Biochemist: What is the starting design, and how does it sit?

Structural biologist: It is a nanobody against the acylphosphatase of Pygmaiobacter massiliensis. The structures and binding changes here all come from computation, not laboratory measurement.

Biochemist: I have the target as: MRKIERRELILEGSVQGVGLRWFAKTTAERIGLTGWVENQENGTVTIEVQGPCGQIDLFCEILQAGRAFISVEQMQQRKLPLEKETQFIIR

And the nanobody, numbered sequentially rather than by an antibody scheme: QVQLQESGGGLVQPGGSLRLSCAASGSISRLLYLGWYRQAPGKQRELVAAIIGGEELIYADSVKGRFTISRDNAKNTVYLQMNSLKPEDTAVYYCTAFIREYDERYWGQGTQVTVSS

In silico complex, binder last:
């Protein structure tokens, strides 16, 4: 059963200046999710991501697995209202 | 709905090789995510290697250059070639798949790999 959700993700760790925003965009596009990713002044990265909840879970798992130089040490999640959108963008 | 069955595990000396296979009970051509995870006693299950969207390969840093993930769509099988095995690779290895149309993750039963003198 597919349940469409929108979630805010707040990522902490080695997450800025290491290619994470591009990694998130590419991964979201391969899975088929919409939303955006943005660096924050406090050193965190914020993502809003929308799609089927299982696919969002997969997206989160891939980001938490990381890759060279990217290390997600903490990820906080909360549910958001749905929005109309067709892309995943870097902001 | 989809069953995954691993095979090819066993006991091997350090420096040896093993090839794991994972047979699926359905077509794997439309799978969003195919991969191998492992779990050692007392540790959390961790990613080893995966194929995303049939195209992008991901490897854990600890196995990069030693392990190769691949698949054969005609046989509905995903493989993990493990070379230069180390005692630290000892774990139960699990095959996993994500089916887009069900929005669900599926796991195999696991196969034991033991690297020891």
């Amino acid at each position: 059963m597919r349940k469409i959700e929108r979630r805010e993700l707040i990522l902490e760790g080695s997450v800025q200046g290491v290619g994470l925003r591009w990694f998130a965009k590419t991964t979201a596009e391969r899975i088929g999710l919409t939303g955006w990713v943005e660096n924050q002044e406090n050193g965190t990265v914020t993502i809003e991501v929308q799609g089927p909840c299982g696919q969002i879970d997969l997206f989160c798992e891939i980001l938490q697995a990381g890759r060279a130089f990217i290390s997600v040490e903490q990820m906080q999640q909360r549910k958001l209202p749905l929005e109309k959108e067709t892309q995943f963008i870097i902001r | 709905q989809v069953q995954l069955q691993e095979s090819g595990g066993g006991l091997v000396q350090p420096g040896g090789s093993l090839r794991l296979s994972c047979a699926a009970s359905g077509s794997i051509s439309r799978l969003l995510y195919l991969g191998w995870y492992r779990q050692a006693p007392g540790k959390q299950r961790e990613l080893v290697a995966a194929i995303i969207g049939g195209e992008e390969l991901i490897y854990a840093d600890s196995v990069k250059g030693r392990f190769t993930i691949s698949r054969d769509n005609a046989k509905n099988t995903v493989y993990l070639q493990m070379n230069s095995l180390k005692p630290e690779d000892t774990a139960v290895y699990y095959c996993t798949a994500f089916i887009r149309e069900y929005d669900e993750r599926y796991w195999g039963q696991g196969t034991q790999v033991t690297v020891s003198s």

Structural biologist: It sits mainly on helices. Its CDR1 residues Leu32 and Tyr33 and CDR3 residue Phe98 surround target Leu58, while CDR2 faces target Arg30. Its Asp103 caps the helix at target Gly54 and Gln55, and its framework Tyr37 hydrogen-bonds to target Glu61.

Biochemist: What does L32A+Y33H+R105K do?

Structural biologist: Binder Leu32 touches target Ile31, Gln55 and Leu58, binder Tyr33 covers target Leu58 and Ile62, and CDR3's Arg105 forms a salt bridge with target Glu61. Computed binding goes down sharply, and no reliable pose emerges. Smaller side chains probably leave the hydrophobic patch poorly covered.

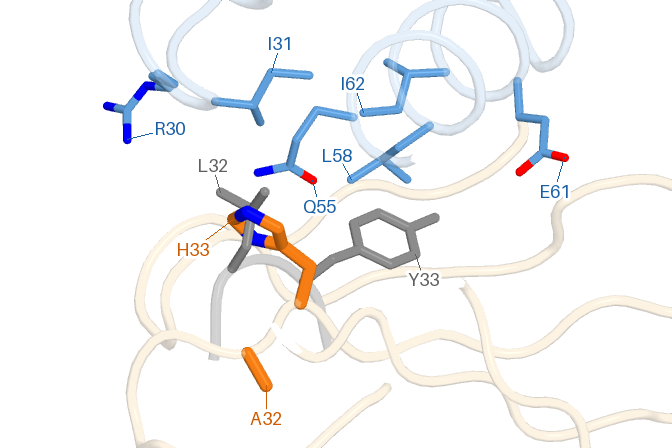
Y33H and L32A near target Ile31, Leu58 and Ile62, with old side chains gray, new ones orange and target residues blue. The close-ups each come from a single predicted structure, whose polar contacts are dashed; only those that persist from model to model count as bonds in the text.

Biochemist: And F98I+R100Y, in CDR3?

Structural biologist: Binder Phe98 lies against target Gly54, Gln55 and Leu58, and binder Arg100 hydrogen-bonds to target Ile31's backbone. The pair is expected to hurt badly. The model cannot place this binder with confidence, perhaps because both a flat ring and a long hydrogen-bond donor are gone.

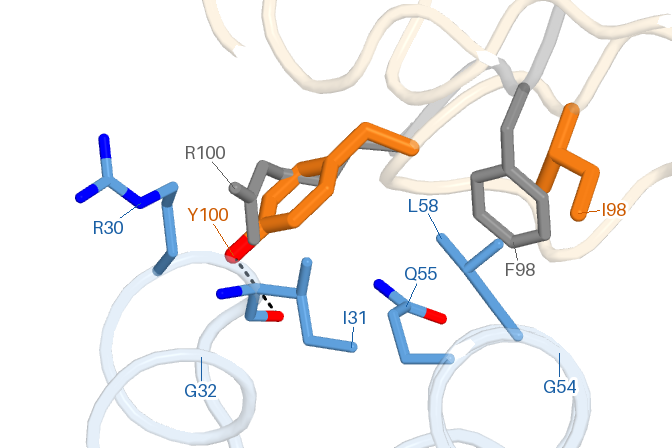
R100Y and F98I near target Ile31, Gln55 and Leu58.

Biochemist: How about L32P+E56D+F98Y?

Structural biologist: Besides the Leu32 and Phe98 contacts, this involves CDR2's Glu56, which pairs with target Arg30 and Arg67. The design is far inferior by the score. Binder Tyr98 gains a hydrogen bond to target Gln55, but Pro32 only grazes the target, and Asp56 keeps just the bridge to target Arg30. Lost CDR1 packing may outweigh the gain.

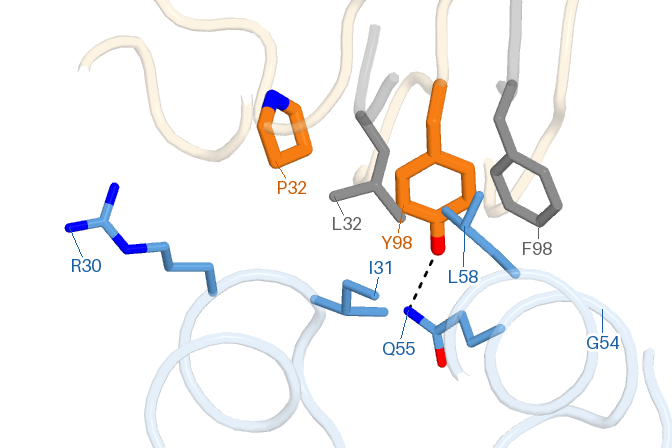
F98Y and L32P near target Arg30, Ile31 and Gln55.

Biochemist: What happens with R100H+R105I?

Structural biologist: These binder arginines reach target Ile31's backbone and Glu61, respectively. The design underperforms heavily in silico, with an uncertain pose. Histidine is probably too short for the first link, and isoleucine cannot form the second.

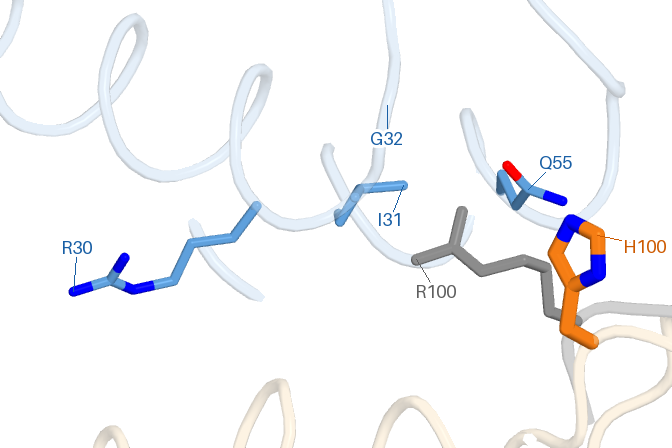
R100H, laid onto the earlier pose, near target Arg30, Ile31 and Gln55.

Biochemist: And Y33P+E56K?

Structural biologist: Binder Tyr33 covers target Leu58 and Ile62, while binder Glu56 faces two target arginines. Computed binding falls steeply, without a dependable pose. Proline may distort CDR1, and lysine would bring like charges together.

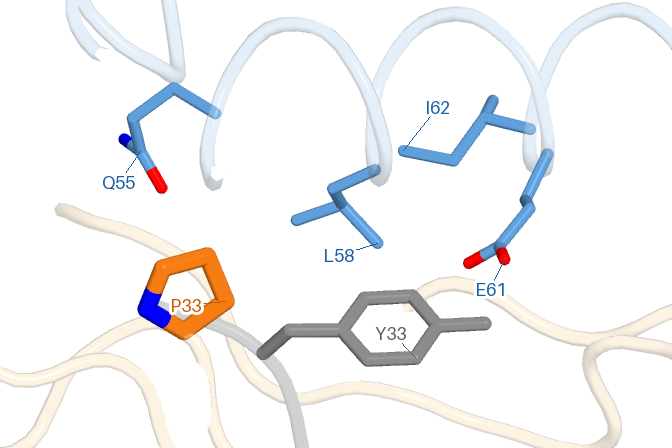
Y33P near target Leu58, Glu61 and Ile62.

Biochemist: What about L32I+I52V+E56L?

Structural biologist: Alongside Leu32's packing and Glu56's salt bridges, this alters CDR2's Ile52, which touches target Arg30 and Ile62. The design outperforms the start in silico and becomes the incumbent. Binder Ile32 retains target Ile31 and Gln55, Val52 retains target Arg30, and Leu56 settles against target Thr26 and Thr27. Binder Ile58 also meets target Phe23. Nonpolar packing plausibly makes up for the lost bridges, though no single change can take the credit.

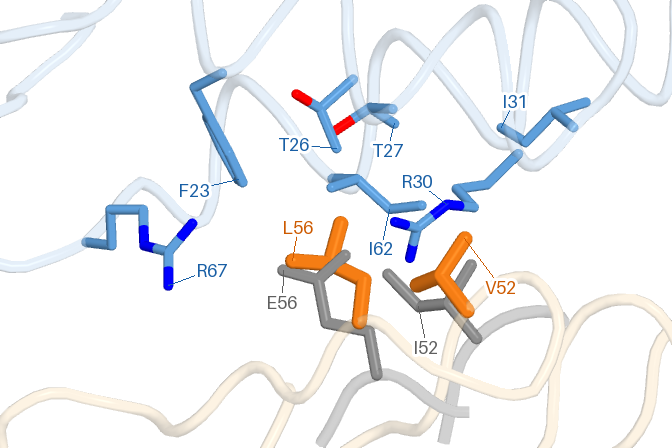
E56L and I52V near target Thr26, Thr27 and Arg30.

Biochemist: From there, I32V+L56Y+D103F?

Structural biologist: Binder Ile32 and Leu56 make the contacts just described. Binder Asp103 packs against target Arg2, Pro52 and Gly54, and hydrogen-bonds to the backbone of target Gly54 and Gln55 and to the latter's side chain. The design is far inferior by the score, and its placement is unresolved. A helix's first turn exposes backbone NH groups, which suit a carboxylate and probably go unsatisfied beside phenylalanine.

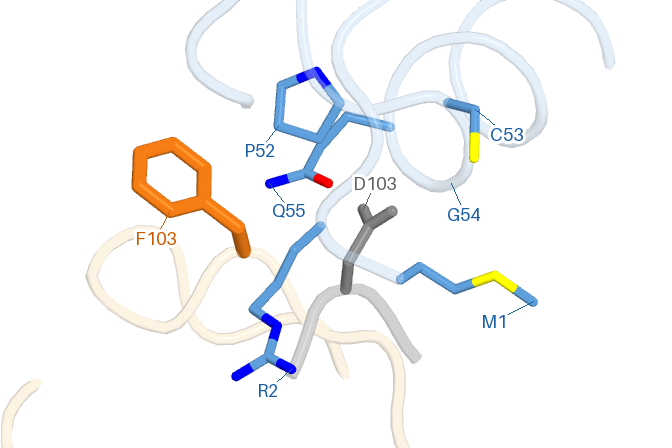
D103F near target Arg2, Gly54 and Gln55.

Biochemist: What does V52I+R100Q do?

Structural biologist: Binder Val52 touches target Arg30, and binder Arg100 hydrogen-bonds to target Ile31 and Gln55. Computed binding is essentially unchanged, so the incumbent stays. Binder Ile52 regains target Ile62, while Gln100 makes only glancing contact. The effects may cancel, or both may be small.

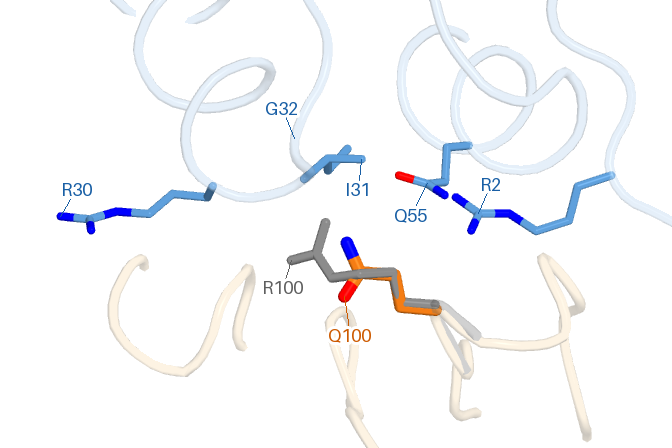
R100Q near target Arg2, Ile31 and Gln55.

Biochemist: And E55D+I58L, in CDR2?

Structural biologist: Binder Glu55 packs and pairs with target Arg30, and binder Ile58 rests on target Phe23. This is expected to help, and both changes carry forward. Binder Asp55 keeps the salt bridge, while binder Leu58 touches target Ile62 as well as Phe23. Leucine's different branching may suit that nonpolar surface, and the shorter acid may be easier to hold in place.

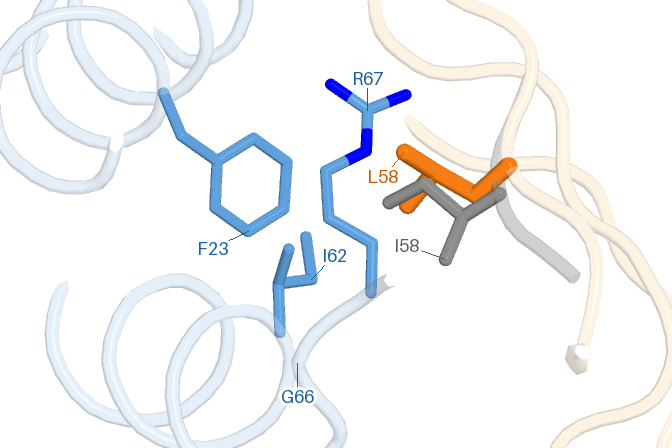
I58L near target Phe23 and Ile62.

Biochemist: How does L56T+D103T fare?

Structural biologist: Binder Leu56 now lies on target Thr26 and Arg30, and binder Asp103 caps the helix. It underperforms by a wide margin in silico. Binder Thr56 scarcely reaches the target, and Thr103 keeps only target Arg2. Threonine seems too short for the first job and poorly suited to the second.

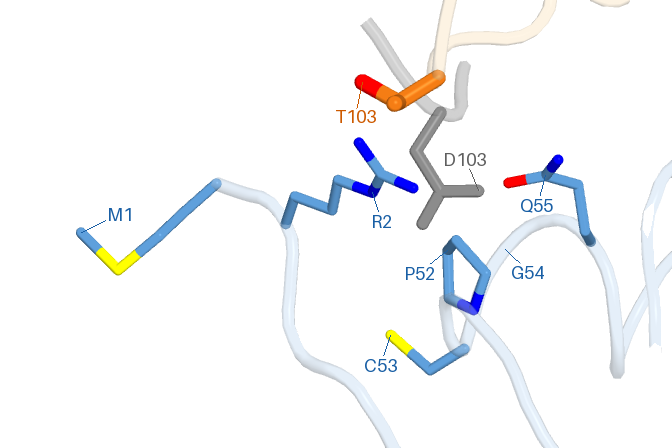
D103T near target Arg2, Gly54 and Gln55.

Biochemist: What about G53I+E101I?

Structural biologist: CDR2's Gly53 brushes target Arg30, and the backbone of CDR3's Glu101 hydrogen-bonds to target Arg2. Computed binding drops a long way. Binder Ile53 gains packing and a backbone hydrogen bond with target Arg30, but Ile101 loses its bond and the binder's contacts with target Thr26 and Gln55 thin out. Branched side chains may reshape these loops.

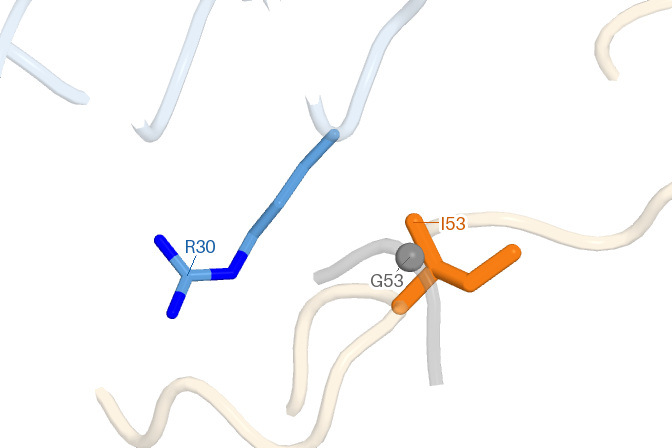
G53I beside target Arg30.

Biochemist: And L56Y+D103E?

Structural biologist: Again the starting contacts are binder Leu56 on target Thr26 and Arg30, and the Asp103 cap. The pair is expected to hurt greatly. Binder Tyr56 adds target Phe23 and a hydrogen bond to target Arg67, while Glu103 bridges to target Arg2 but abandons the cap. Binder Arg100 loses its hydrogen bonds too. Charge alone seems insufficient at 103, where one extra methylene may spoil the geometry.

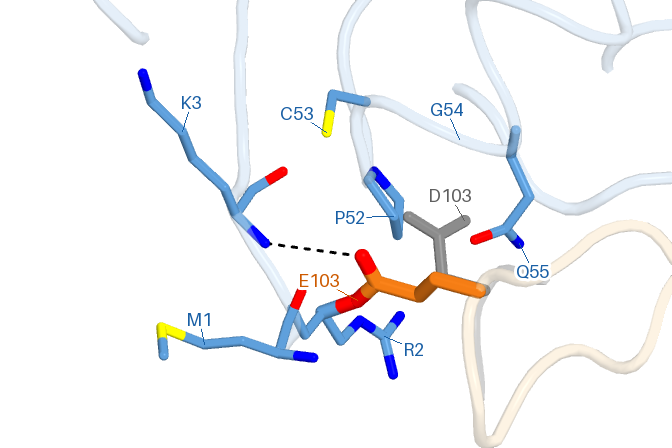
D103E near target Arg2, Pro52, Gly54 and Gln55.

Biochemist: What comes of F98L+D103W?

Structural biologist: Both binder Phe98 and Asp103 contact target Gly54 and Gln55. The result is much inferior by the score. Binder Leu98 holds target Gln55 and Leu58 but loses target Gly54, and Trp103 packs only against target Arg2. Bulk apparently cannot replace the capping bonds.

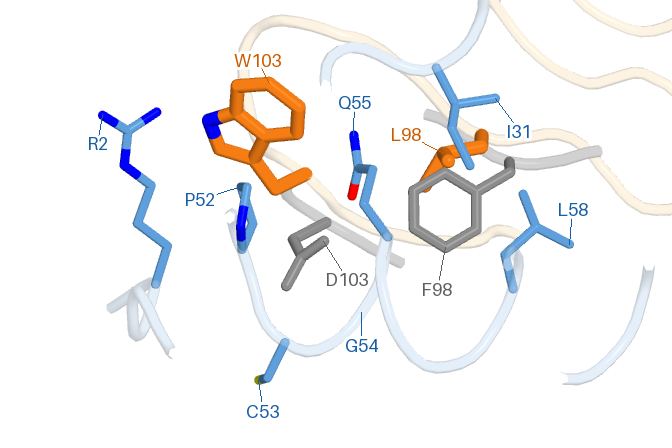
D103W and F98L near target Arg2, Gly54, Gln55 and Leu58.

Biochemist: How about I32L+R105L?

Structural biologist: Binder Ile32 touches target Ile31 and Gln55, and binder Arg105 pairs with target Glu61. Computed binding goes down. Binder Leu32 keeps only target Gln55, Leu105 hardly meets the target, and Arg100's hydrogen bonds disappear. The missing salt bridge is a plausible cause, though the change at 32 may contribute.

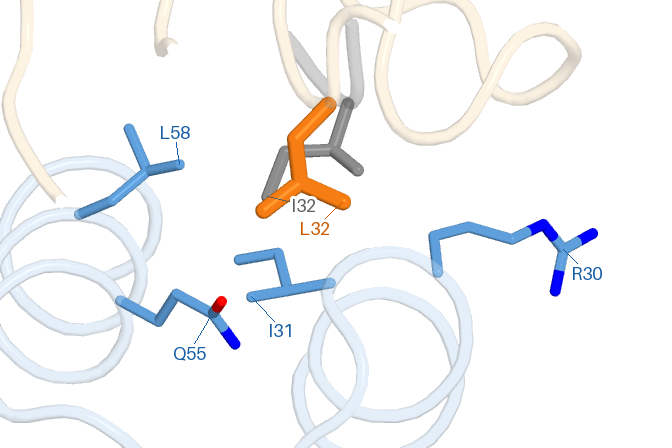
I32L near target Ile31, Gln55 and Leu58.

Biochemist: And L58P+E101F?

Structural biologist: Binder Leu58 covers target Phe23 and Ile62, and binder Glu101 has its backbone bond to target Arg2. The design underperforms severely in silico. Binder Pro58 meets target Gly66 and Arg67 instead, and Phe101 only skims target Arg2. Proline probably disturbs the strand and gives up useful hydrophobic packing.

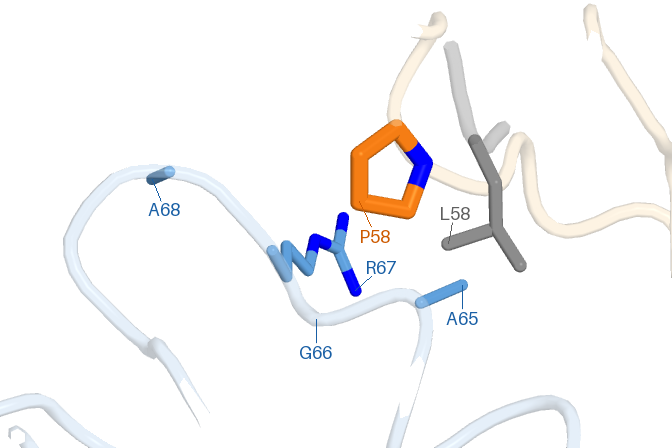
L58P near target Gly66 and Arg67, with the old binder laid onto the new pose.

Biochemist: What does Y33V+L56T+E101Q do?

Structural biologist: These binder residues contact, in order, target Leu58 and Ile62, target Thr26 and Arg30, and target Arg2. The changes are expected to hurt substantially. The pose shifts, with binder Val33 keeping only target Leu58, Thr56 barely in contact and Gln101 lacking a steady partner. Shrinking two packing residues may let the binder slide.

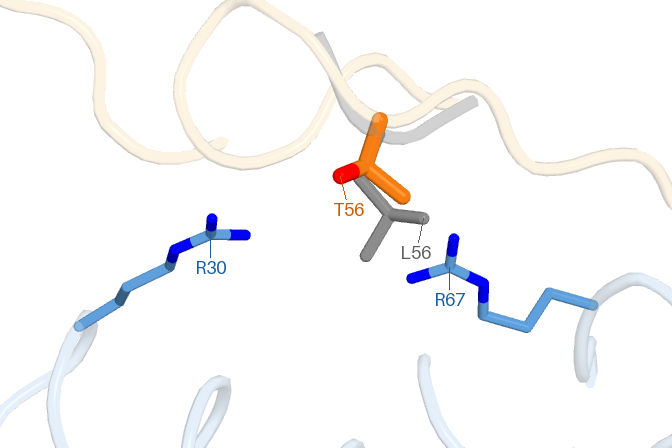
L56T near target Arg30 and Arg67, with the old binder laid onto the new pose.

Biochemist: And R30T+G54D?

Structural biologist: Neither the binder's own Arg30, in CDR1, nor its Gly54, in CDR2, contacts the target steadily. The design is superior by the score and becomes the incumbent. The new residues make no steady contact either, so contacts do not explain the gain.

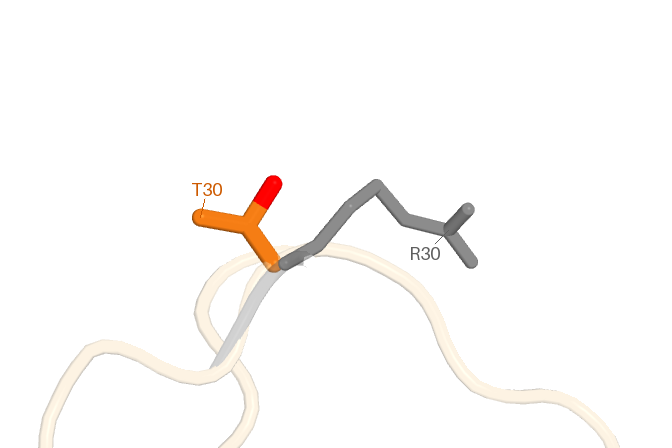
R30T, with no target residue close enough to be drawn.

Biochemist: What about R100N+D103Q?

Structural biologist: Binder Arg100 now hydrogen-bonds to the backbone of target Arg30 and Ile31, and to target Gln55, while binder Asp103 supplies the cap. Computed binding declines sharply. Binder Asn100 merely grazes target Gln55. Binder Gln103 retains bonds to target Gly54 and Gln55 but misses the latter's backbone. These neutral amides seem to reproduce only part of the network.

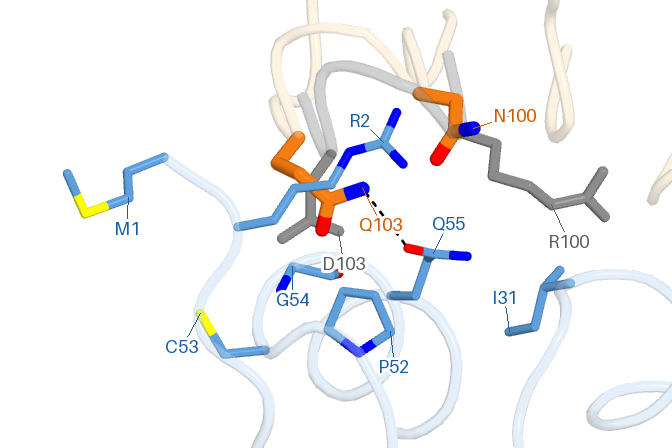
D103Q and R100N near target Ile31, Gly54 and Gln55.

Biochemist: How does L58R+D103V fare?

Structural biologist: Binder Leu58 rests on target Phe23, and binder Asp103 holds target Gly54 and Gln55. It is far inferior by the score, with no trustworthy pose. Arginine would put charge on a nonpolar patch, and valine cannot accept the capping bonds.

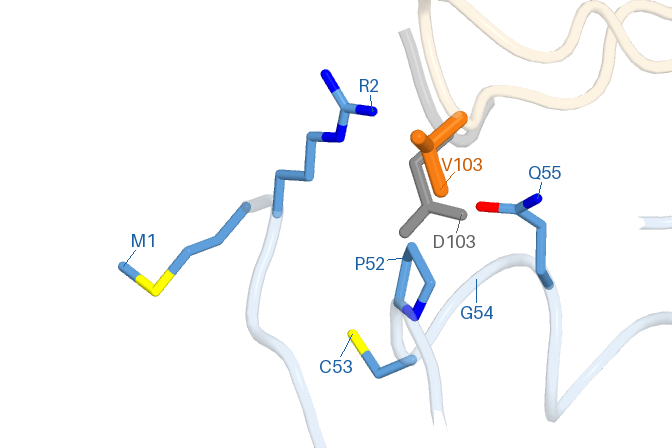
D103V near target Pro52, Gly54 and Gln55.

Biochemist: Which design comes out best overall?

Structural biologist: The one carrying R30T+L32I+I52V+G54D+E55D+E56L+I58L. It far outperforms the start in silico, with a confidently predicted interface, though real binding remains unknown.

Its sequence is: QVQLQESGGGLVQPGGSLRLSCAASGSISTLIYLGWYRQAPGKQRELVAAIVGDDLLLYADSVKGRFTISRDNAKNTVYLQMNSLKPEDTAVYYCTAFIREYDERYWGQGTQVTVSS

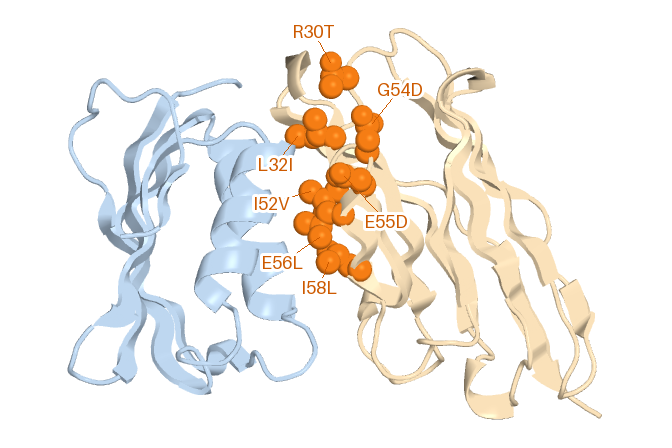
The final complex, with the target pale blue, the binder pale orange and side chains that differ from the start as orange spheres.

Biochemist: So what does this target want from a binder?

Structural biologist: The predictions favor a hydrophobic center, with binder Ile32, Tyr33 and Phe98 covering target Ile31, Gln55, Leu58 and Ile62. In CDR2 they favor aliphatic side chains: valine or isoleucine at 52, leucine at 56 against target Thr26, Thr27 and Arg30, and leucine at 58 against target Phe23.

Around that, they favor well-placed polar groups. Binder Asp103 caps the helix at target Gly54 and Gln55, and every design replacing it scores far lower. Binder Asp55 pairs with target Arg30, and binder Arg105 and Tyr37 engage target Glu61. Binder Arg100 reaches the target backbone, although glutamine is tolerated there alongside Ile52.

They disfavor prolines at binder 32, 33 and 58, shrinking Tyr33 or Leu56, positive charge at 56 or 58, and trading the cap for bulk or a longer acid. Because the changes come in groups, each single-position preference remains an inference.